Editing a minibinder against a bacterial repeat protein

The surface this binder covers centres on a loop of the target and the helices on either side of it, and extends to a nearby strand and the start of the chain. It presents tyrosine rings, serines and a few charged side chains. The target is a bacterial repeat protein of the TIGR04042 family, and the binder is a helical minibinder of 69 residues.

Target sequence: MPEVHFDLHWPDGSEMHCYSPSTVVRDYFHAGESYPLAEFLRLSHDALTLAGDRVEAKYGYRCSSADSQLLAIERRGRQFANQARARVTVTRIDPPVAVTTVAVTTKES

Starting binder: SVELAEKNMRNIVKKLRILKKKRKSPLFKDMLHHLKNEWKYHEEQNRGISKEFTRLAKEAKDLIIELQQ

Co-folded model of the target and the binder:
Amino acid sequence: MPEVHFDLHWPDGSEMHCYSPSTVVRDYFHAGESYPLAEFLRLSHDALTLAGDRVEAKYGYRCSSADSQLLAIERRGRQFANQARARVTVTRIDPPVAVTTVAVTTKES
Amino acid sequence: SVELAEKNMRNIVKKLRILKKKRKSPLFKDMLHHLKNEWKYHEEQNRGISKEFTRLAKEAKDLIIELQQ
């Protein structure tokens, strides 16, 4: 199953551990890359909205975790809105691109 | 807010009850996996927020355990 976790460092060095129900987030972010805050928020909105839409389209269920993750990102980002050069770093995206069937094989947990 | 947390968990319970009726779907395991992740996200974010939330979260957990068998 292609869920993805991605980690952030906010401009003050704090960390956030994020969840996406779809691998589509890999099309928007690259591990180790730093983004201007405004761009990061736009990419997050697009990525998590699309991730939620893909789950809904495939399974018929609205994914409230994608929506809530986006809200958490947006709420945190507003705390840095007064910093003209604020940047967010995506420090990790897990699982890596080469994992294709692990969730199906190991999801008995 | 408390109301939103309870609404989200109530909706997860409803989705699990619908999924229980679809055990033969070729998507059953994938749908259960997604609902378990959705439940885990909200349970972790809102643990202890209200007695009703706690009751709903336990109900969802029990359904997930049942459907994994």

However plausible they look, all the structures and binding effects here are computed, not measured.

At the start, the binder meets the target almost entirely through its second helix. Each round edits the incumbent, meaning the best design so far.

1. Binder N37, in the second helix, rests against Y19 on the target's strand. Where does the N37F variant land relative to the incumbent? Result: far below it in the prediction, so N37 stays. The model cannot place the variant with confidence. A ring beside a tyrosine may look attractive, but this site probably suits something smaller and polar.

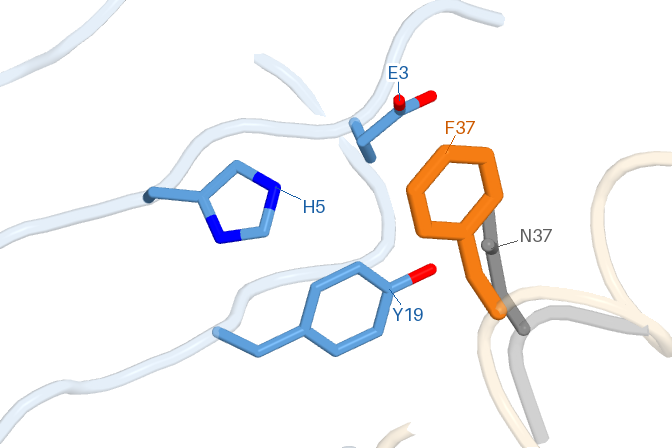
N37F near target E3, H5 and Y19, with the old side chain gray, the new one orange and target residues blue. Throughout, dashed lines are the polar contacts of just the one model drawn; the discussion ignores those that don't recur across predictions.

2. In the same helix, K36 has no lasting contact, while E38 touches target C63 and S64 and hydrogen-bonds to that serine's backbone and side chain. Is complex formation favoured or disfavoured by K36T/E38T? Result: disfavoured, as modelled, and both edits are dropped. No reliable binding arrangement emerges. Short, beta-branched threonine may reach the target poorly and unsettle the helix, though the two edits cannot be judged separately.

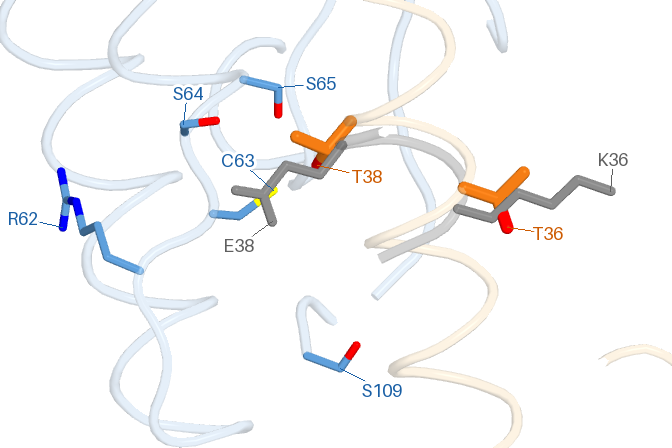
K36T/E38T, with target residues including R62, C63, S64 and S65.

3. Binder H42, late in the second helix, lies against target S64 and hydrogen-bonds to it. Is H42L a gain-of-affinity edit? Result: no, predicted affinity falls sharply, and H42 is kept. The complex becomes uncertain. Leucine's side chain cannot hydrogen-bond, which suggests that this serine needs a polar partner.

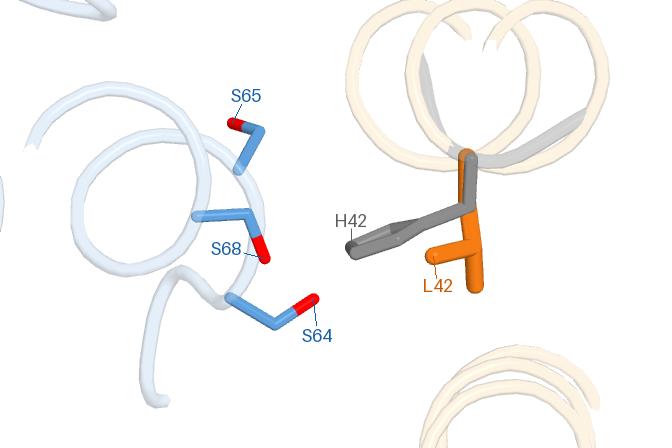
H42L laid onto the earlier design's pose, beside target S64, S65 and S68.

4. Second-helix K29 has no regular partner on the target, and N37 touches target Y19. Does K29D/N37H make this a weaker binder? Result: yes, it is predicted to be much weaker, and the incumbent stands. There is no dependable pose to inspect. Histidine, like phenylalanine, may be too bulky at position 37, but the charge reversal at 29 could also contribute.

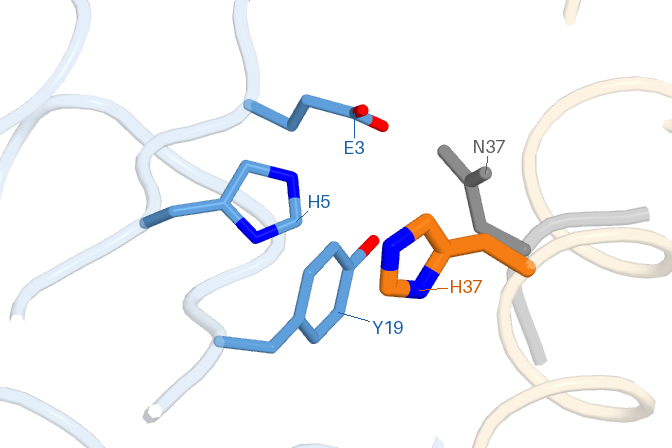
N37H near target E3, H5 and Y19.

5. Binder D30, early in the second helix, leans on target Y59. What would you expect from D30E? Result: expect stronger binding, probably, and the variant becomes the incumbent. E30 still touches target Y59 and adds a salt bridge to target K58, while binder H34 loses contact with target P21. The extra methylene likely brings the same negative charge within reach of the lysine.

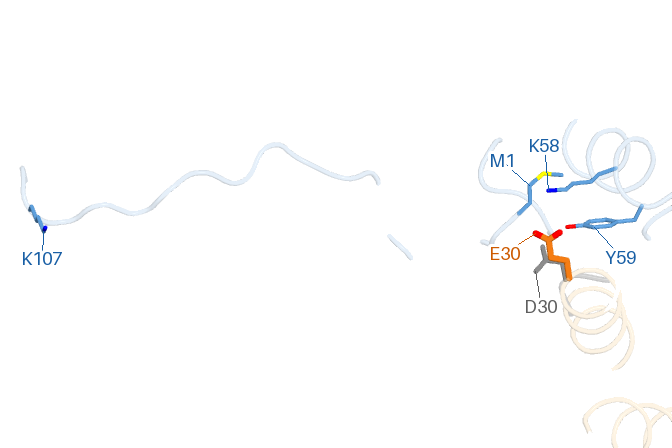
D30E with target M1, K58, Y59 and K107.

6. Along the second helix, L27 only grazes target K58 and Y59, while L35 sits against target Y61. Briefly: L27Y/L35A and binding? Result: the pair greatly impairs predicted binding and is discarded. The binder finds no convincing placement. Alanine may remove useful hydrophobic cover from target Y61, or the new tyrosine may crowd the edge of the interface.

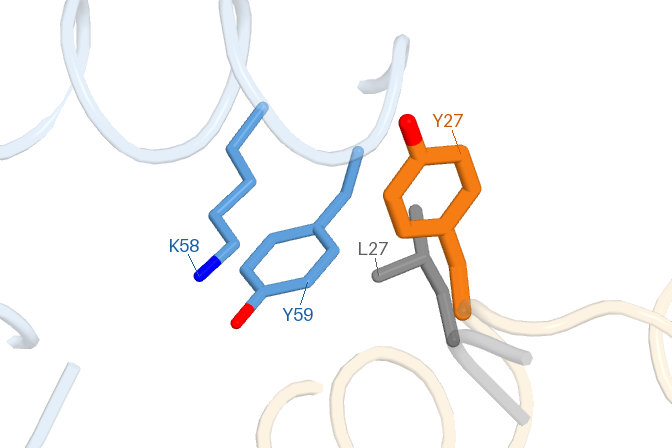
L27Y overlaid on the earlier design's pose, near target K58 and Y59.

7. Binder E38 still touches target C63 and hydrogen-bonds to target S64. Where does E38I land relative to the incumbent? Result: far below it, as computed, so the edit is set aside. Its contacts cannot be read reliably. Isoleucine shares threonine's branching near the backbone, a shape that may fit poorly against this loop.

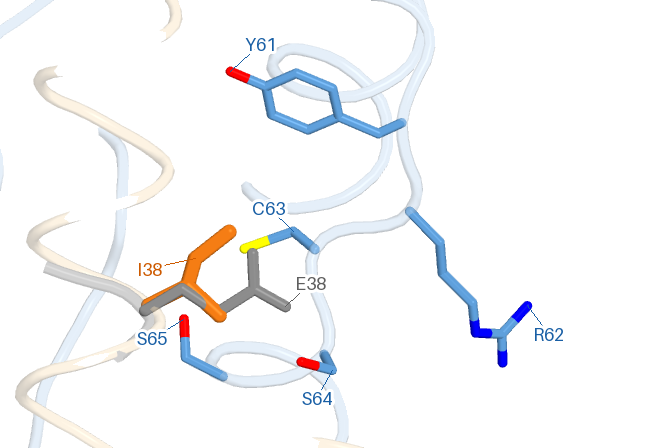
E38I beside target Y61, R62, C63, S64 and S65.

8. K15, in the binder's first helix, lies on target Y61 and hydrogen-bonds to the backbone of target R62, while binder E38 meets target C63 and S64. Is complex formation favoured or disfavoured by K15R/E38M? Result: strongly favoured in the prediction, and both edits join D30E in the incumbent. R15 keeps the contact with target Y61, and M38 spreads over target Y61, C63 and S64, but both positions lose their hydrogen bonds. Elsewhere, binder N8 now touches target S64, and binder E30 hydrogen-bonds to target Y59. Binder H34 reaches target V55 and gives up a hydrogen bond to the backbone of target M1. Flexible, unbranched methionine may follow the loop as isoleucine cannot, without glutamate's cost of burying a charge. Still, neither edit can take the credit alone.

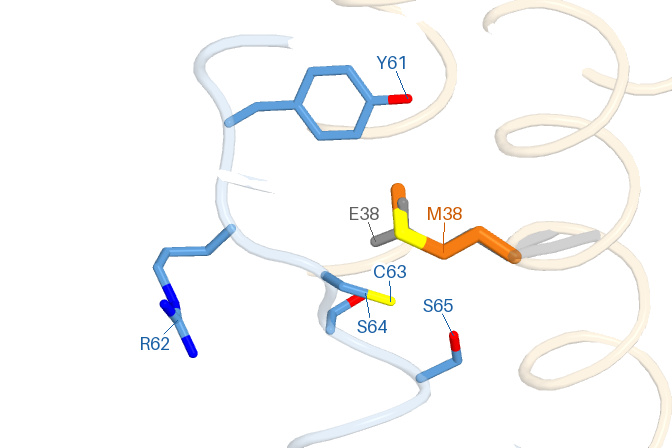
E38M beside target Y61, R62, C63, S64 and S65.

9. K24 sits in a binder loop and makes no consistent contact with the target. Is K24E a gain-of-affinity edit? Result: no, it reduces predicted affinity, and lysine stays. Glutamate finds no partner either, so the contacts do not explain the loss.

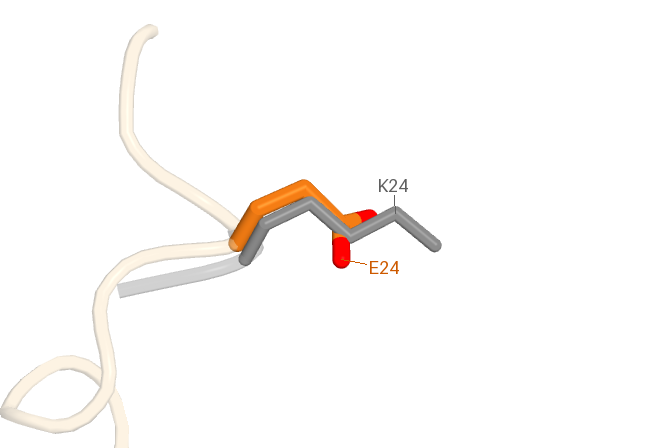
K24E, with no target residue close enough to draw.

10. Neither K36 nor E43, both in the binder's second helix, regularly touches the target. Does K36R/E43Y make this a weaker binder? Result: yes, weaker as modelled, and the pair is dropped. The replacements also leave the target unengaged. A changed charge balance along the helix is one possible cause.

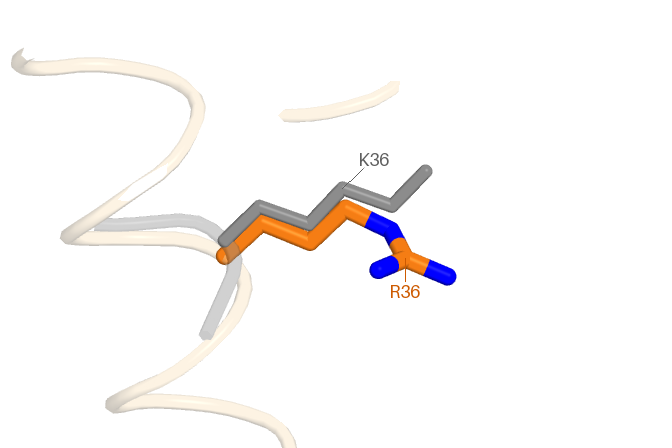
K36R, with no target residue within drawing range.

11. Binder W39 follows M38 in the second helix but has no lasting target contact. What would you expect from W39Y? Result: expect much weaker binding, most likely, so tryptophan remains. The variant has no well-defined bound position. No lost direct contact accounts for this, but the larger ring may support the binder's own fold.

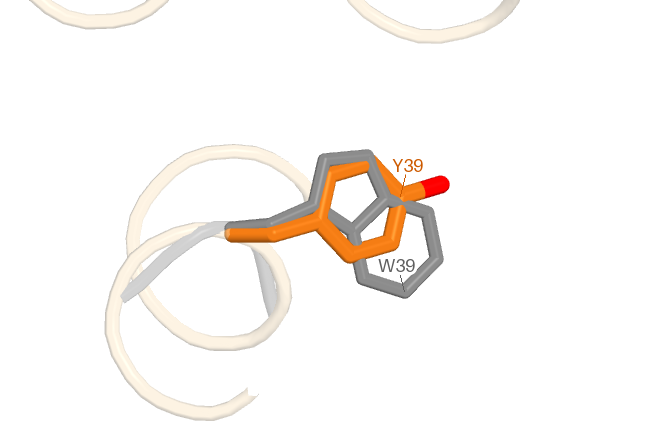
W39Y superimposed on the earlier design's pose, with no target residue near enough to show.

12. Like W39, T54 in the binder's third helix has no steady partner on the target. Briefly: W39Y/T54D and binding? Result: the pair impairs predicted binding, and the incumbent holds. Neither new residue engages the target, and binder M38 loses contact with target S64, perhaps through a shift of the helix. The setback is smaller than with W39Y alone, for reasons the contacts do not reveal.

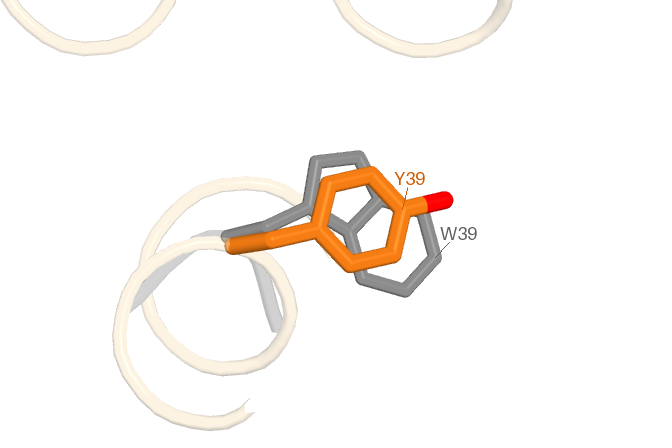
W39Y in the double variant, with no target residue close enough to draw.

13. Binder H33 and N37 both hydrogen-bond to target E3 from the second helix, and N37 also touches target Y19. Where does H33Q/N37E land relative to the incumbent? Result: far below it by prediction, and neither edit is kept. The model settles on no clear complex. Glutamate at 37 would plausibly repel target E3 and, like the rings tried there, is larger than asparagine. Losing the histidine may matter too.

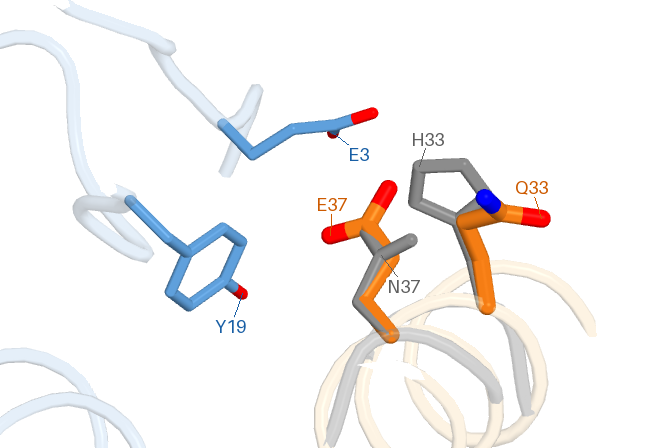
H33Q/N37E laid onto the earlier design's pose, near target E3 and Y19.

14. Binder K24, in the loop, and K36, in the second helix, both lack persistent target contacts. Is complex formation favoured or disfavoured by K24E/K36R? Result: disfavoured in the computation, so both lysines stay. Neither replacement gains a contact that would explain it. K24E already loses on its own, so K36R need not be to blame.

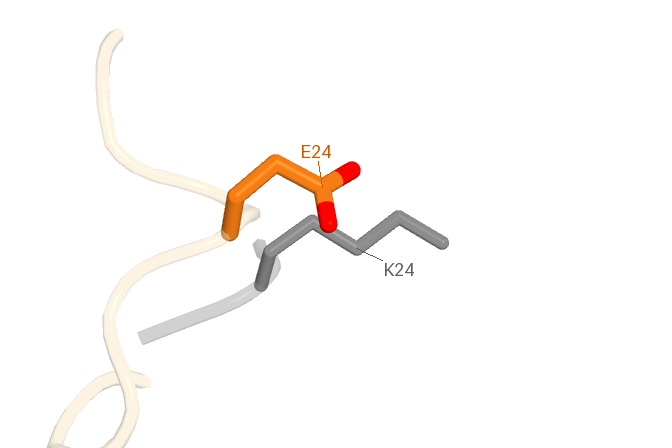
K24E in the double variant, with no target residue near enough to show.

15. P26, in the loop before the second helix, and the binder's own K58, in the third, have no regular target partners. Does P26K/K58Q bring a gain of affinity? Result: no, predicted affinity drops steeply, and the pair is rejected. The new residues form no lasting contacts either. Proline may help set the start of the binding helix, but that is conjecture, and either edit could be responsible.

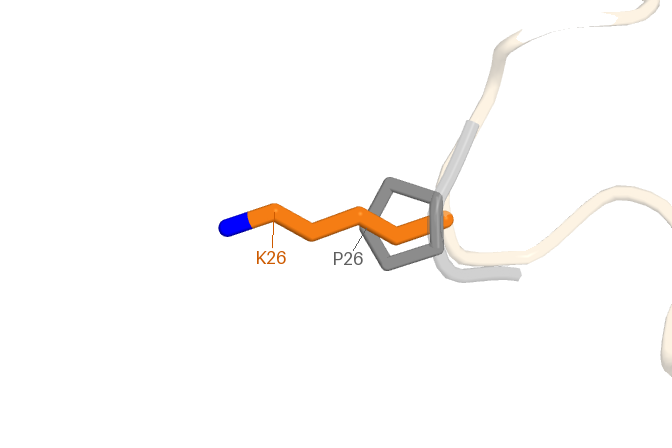
P26K, with no target residue within drawing range.

16. Second-helix Y41 lies across target Y19, S65, S68 and Q69, and hydrogen-bonds to the backbone of that glutamine. Does Y41T make this a weaker binder? Result: yes, weaker by prediction, and tyrosine is retained. T41 still touches target Y19 and S65 and hydrogen-bonds to the latter, but no longer reaches target S68 or Q69. Binder M38 also loses target S64. The new bond apparently cannot replace the ring's broad coverage.

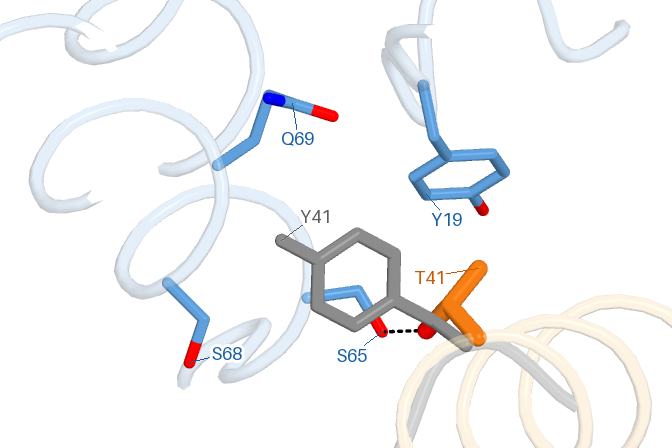
Y41T with target Y19, S65, S68 and Q69.

The best design carries K15R/D30E/E38M. It is predicted to bind far better than the starting design, and its interface is modelled with confidence.

Final binder: SVELAEKNMRNIVKRLRILKKKRKSPLFKEMLHHLKNMWKYHEEQNRGISKEFTRLAKEAKDLIIELQQ

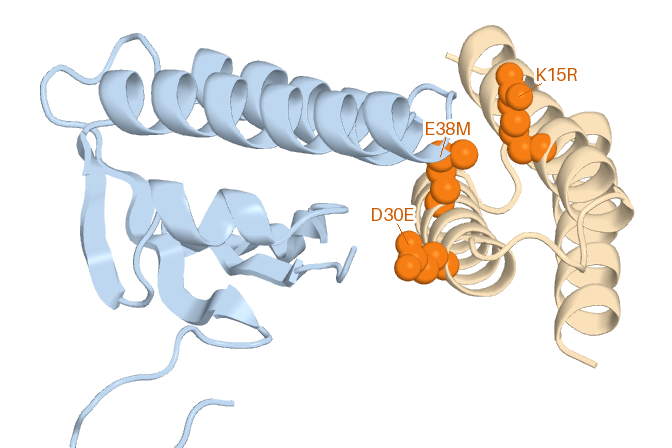
The final complex, with the target pale blue, the binder pale orange and the side chains that differ from the start as orange spheres.

What, then, does this target want? The predictions favour a helix that covers target Y59 and Y61 with binder M31, H34 and L35, supported by R15 from the first helix. At binder position 30, they favour an acid long enough to reach target K58. At 38, they favour a long, unbranched side chain, with methionine doing best in the company of R15.

Around this centre, the predictions favour a small, neutral hydrogen-bonding residue at binder position 37, working with H33 against target E3. They also favour a broad aromatic at 41 and a polar partner for target S64 at 42.

They argue against beta-branching at binder position 38, bulk and probably negative charge at 37, a short side chain at 41 and leucine at 42. Positions without direct contacts need care as well: the predictions favour keeping binder W39 and K24 and, less certainly, P26.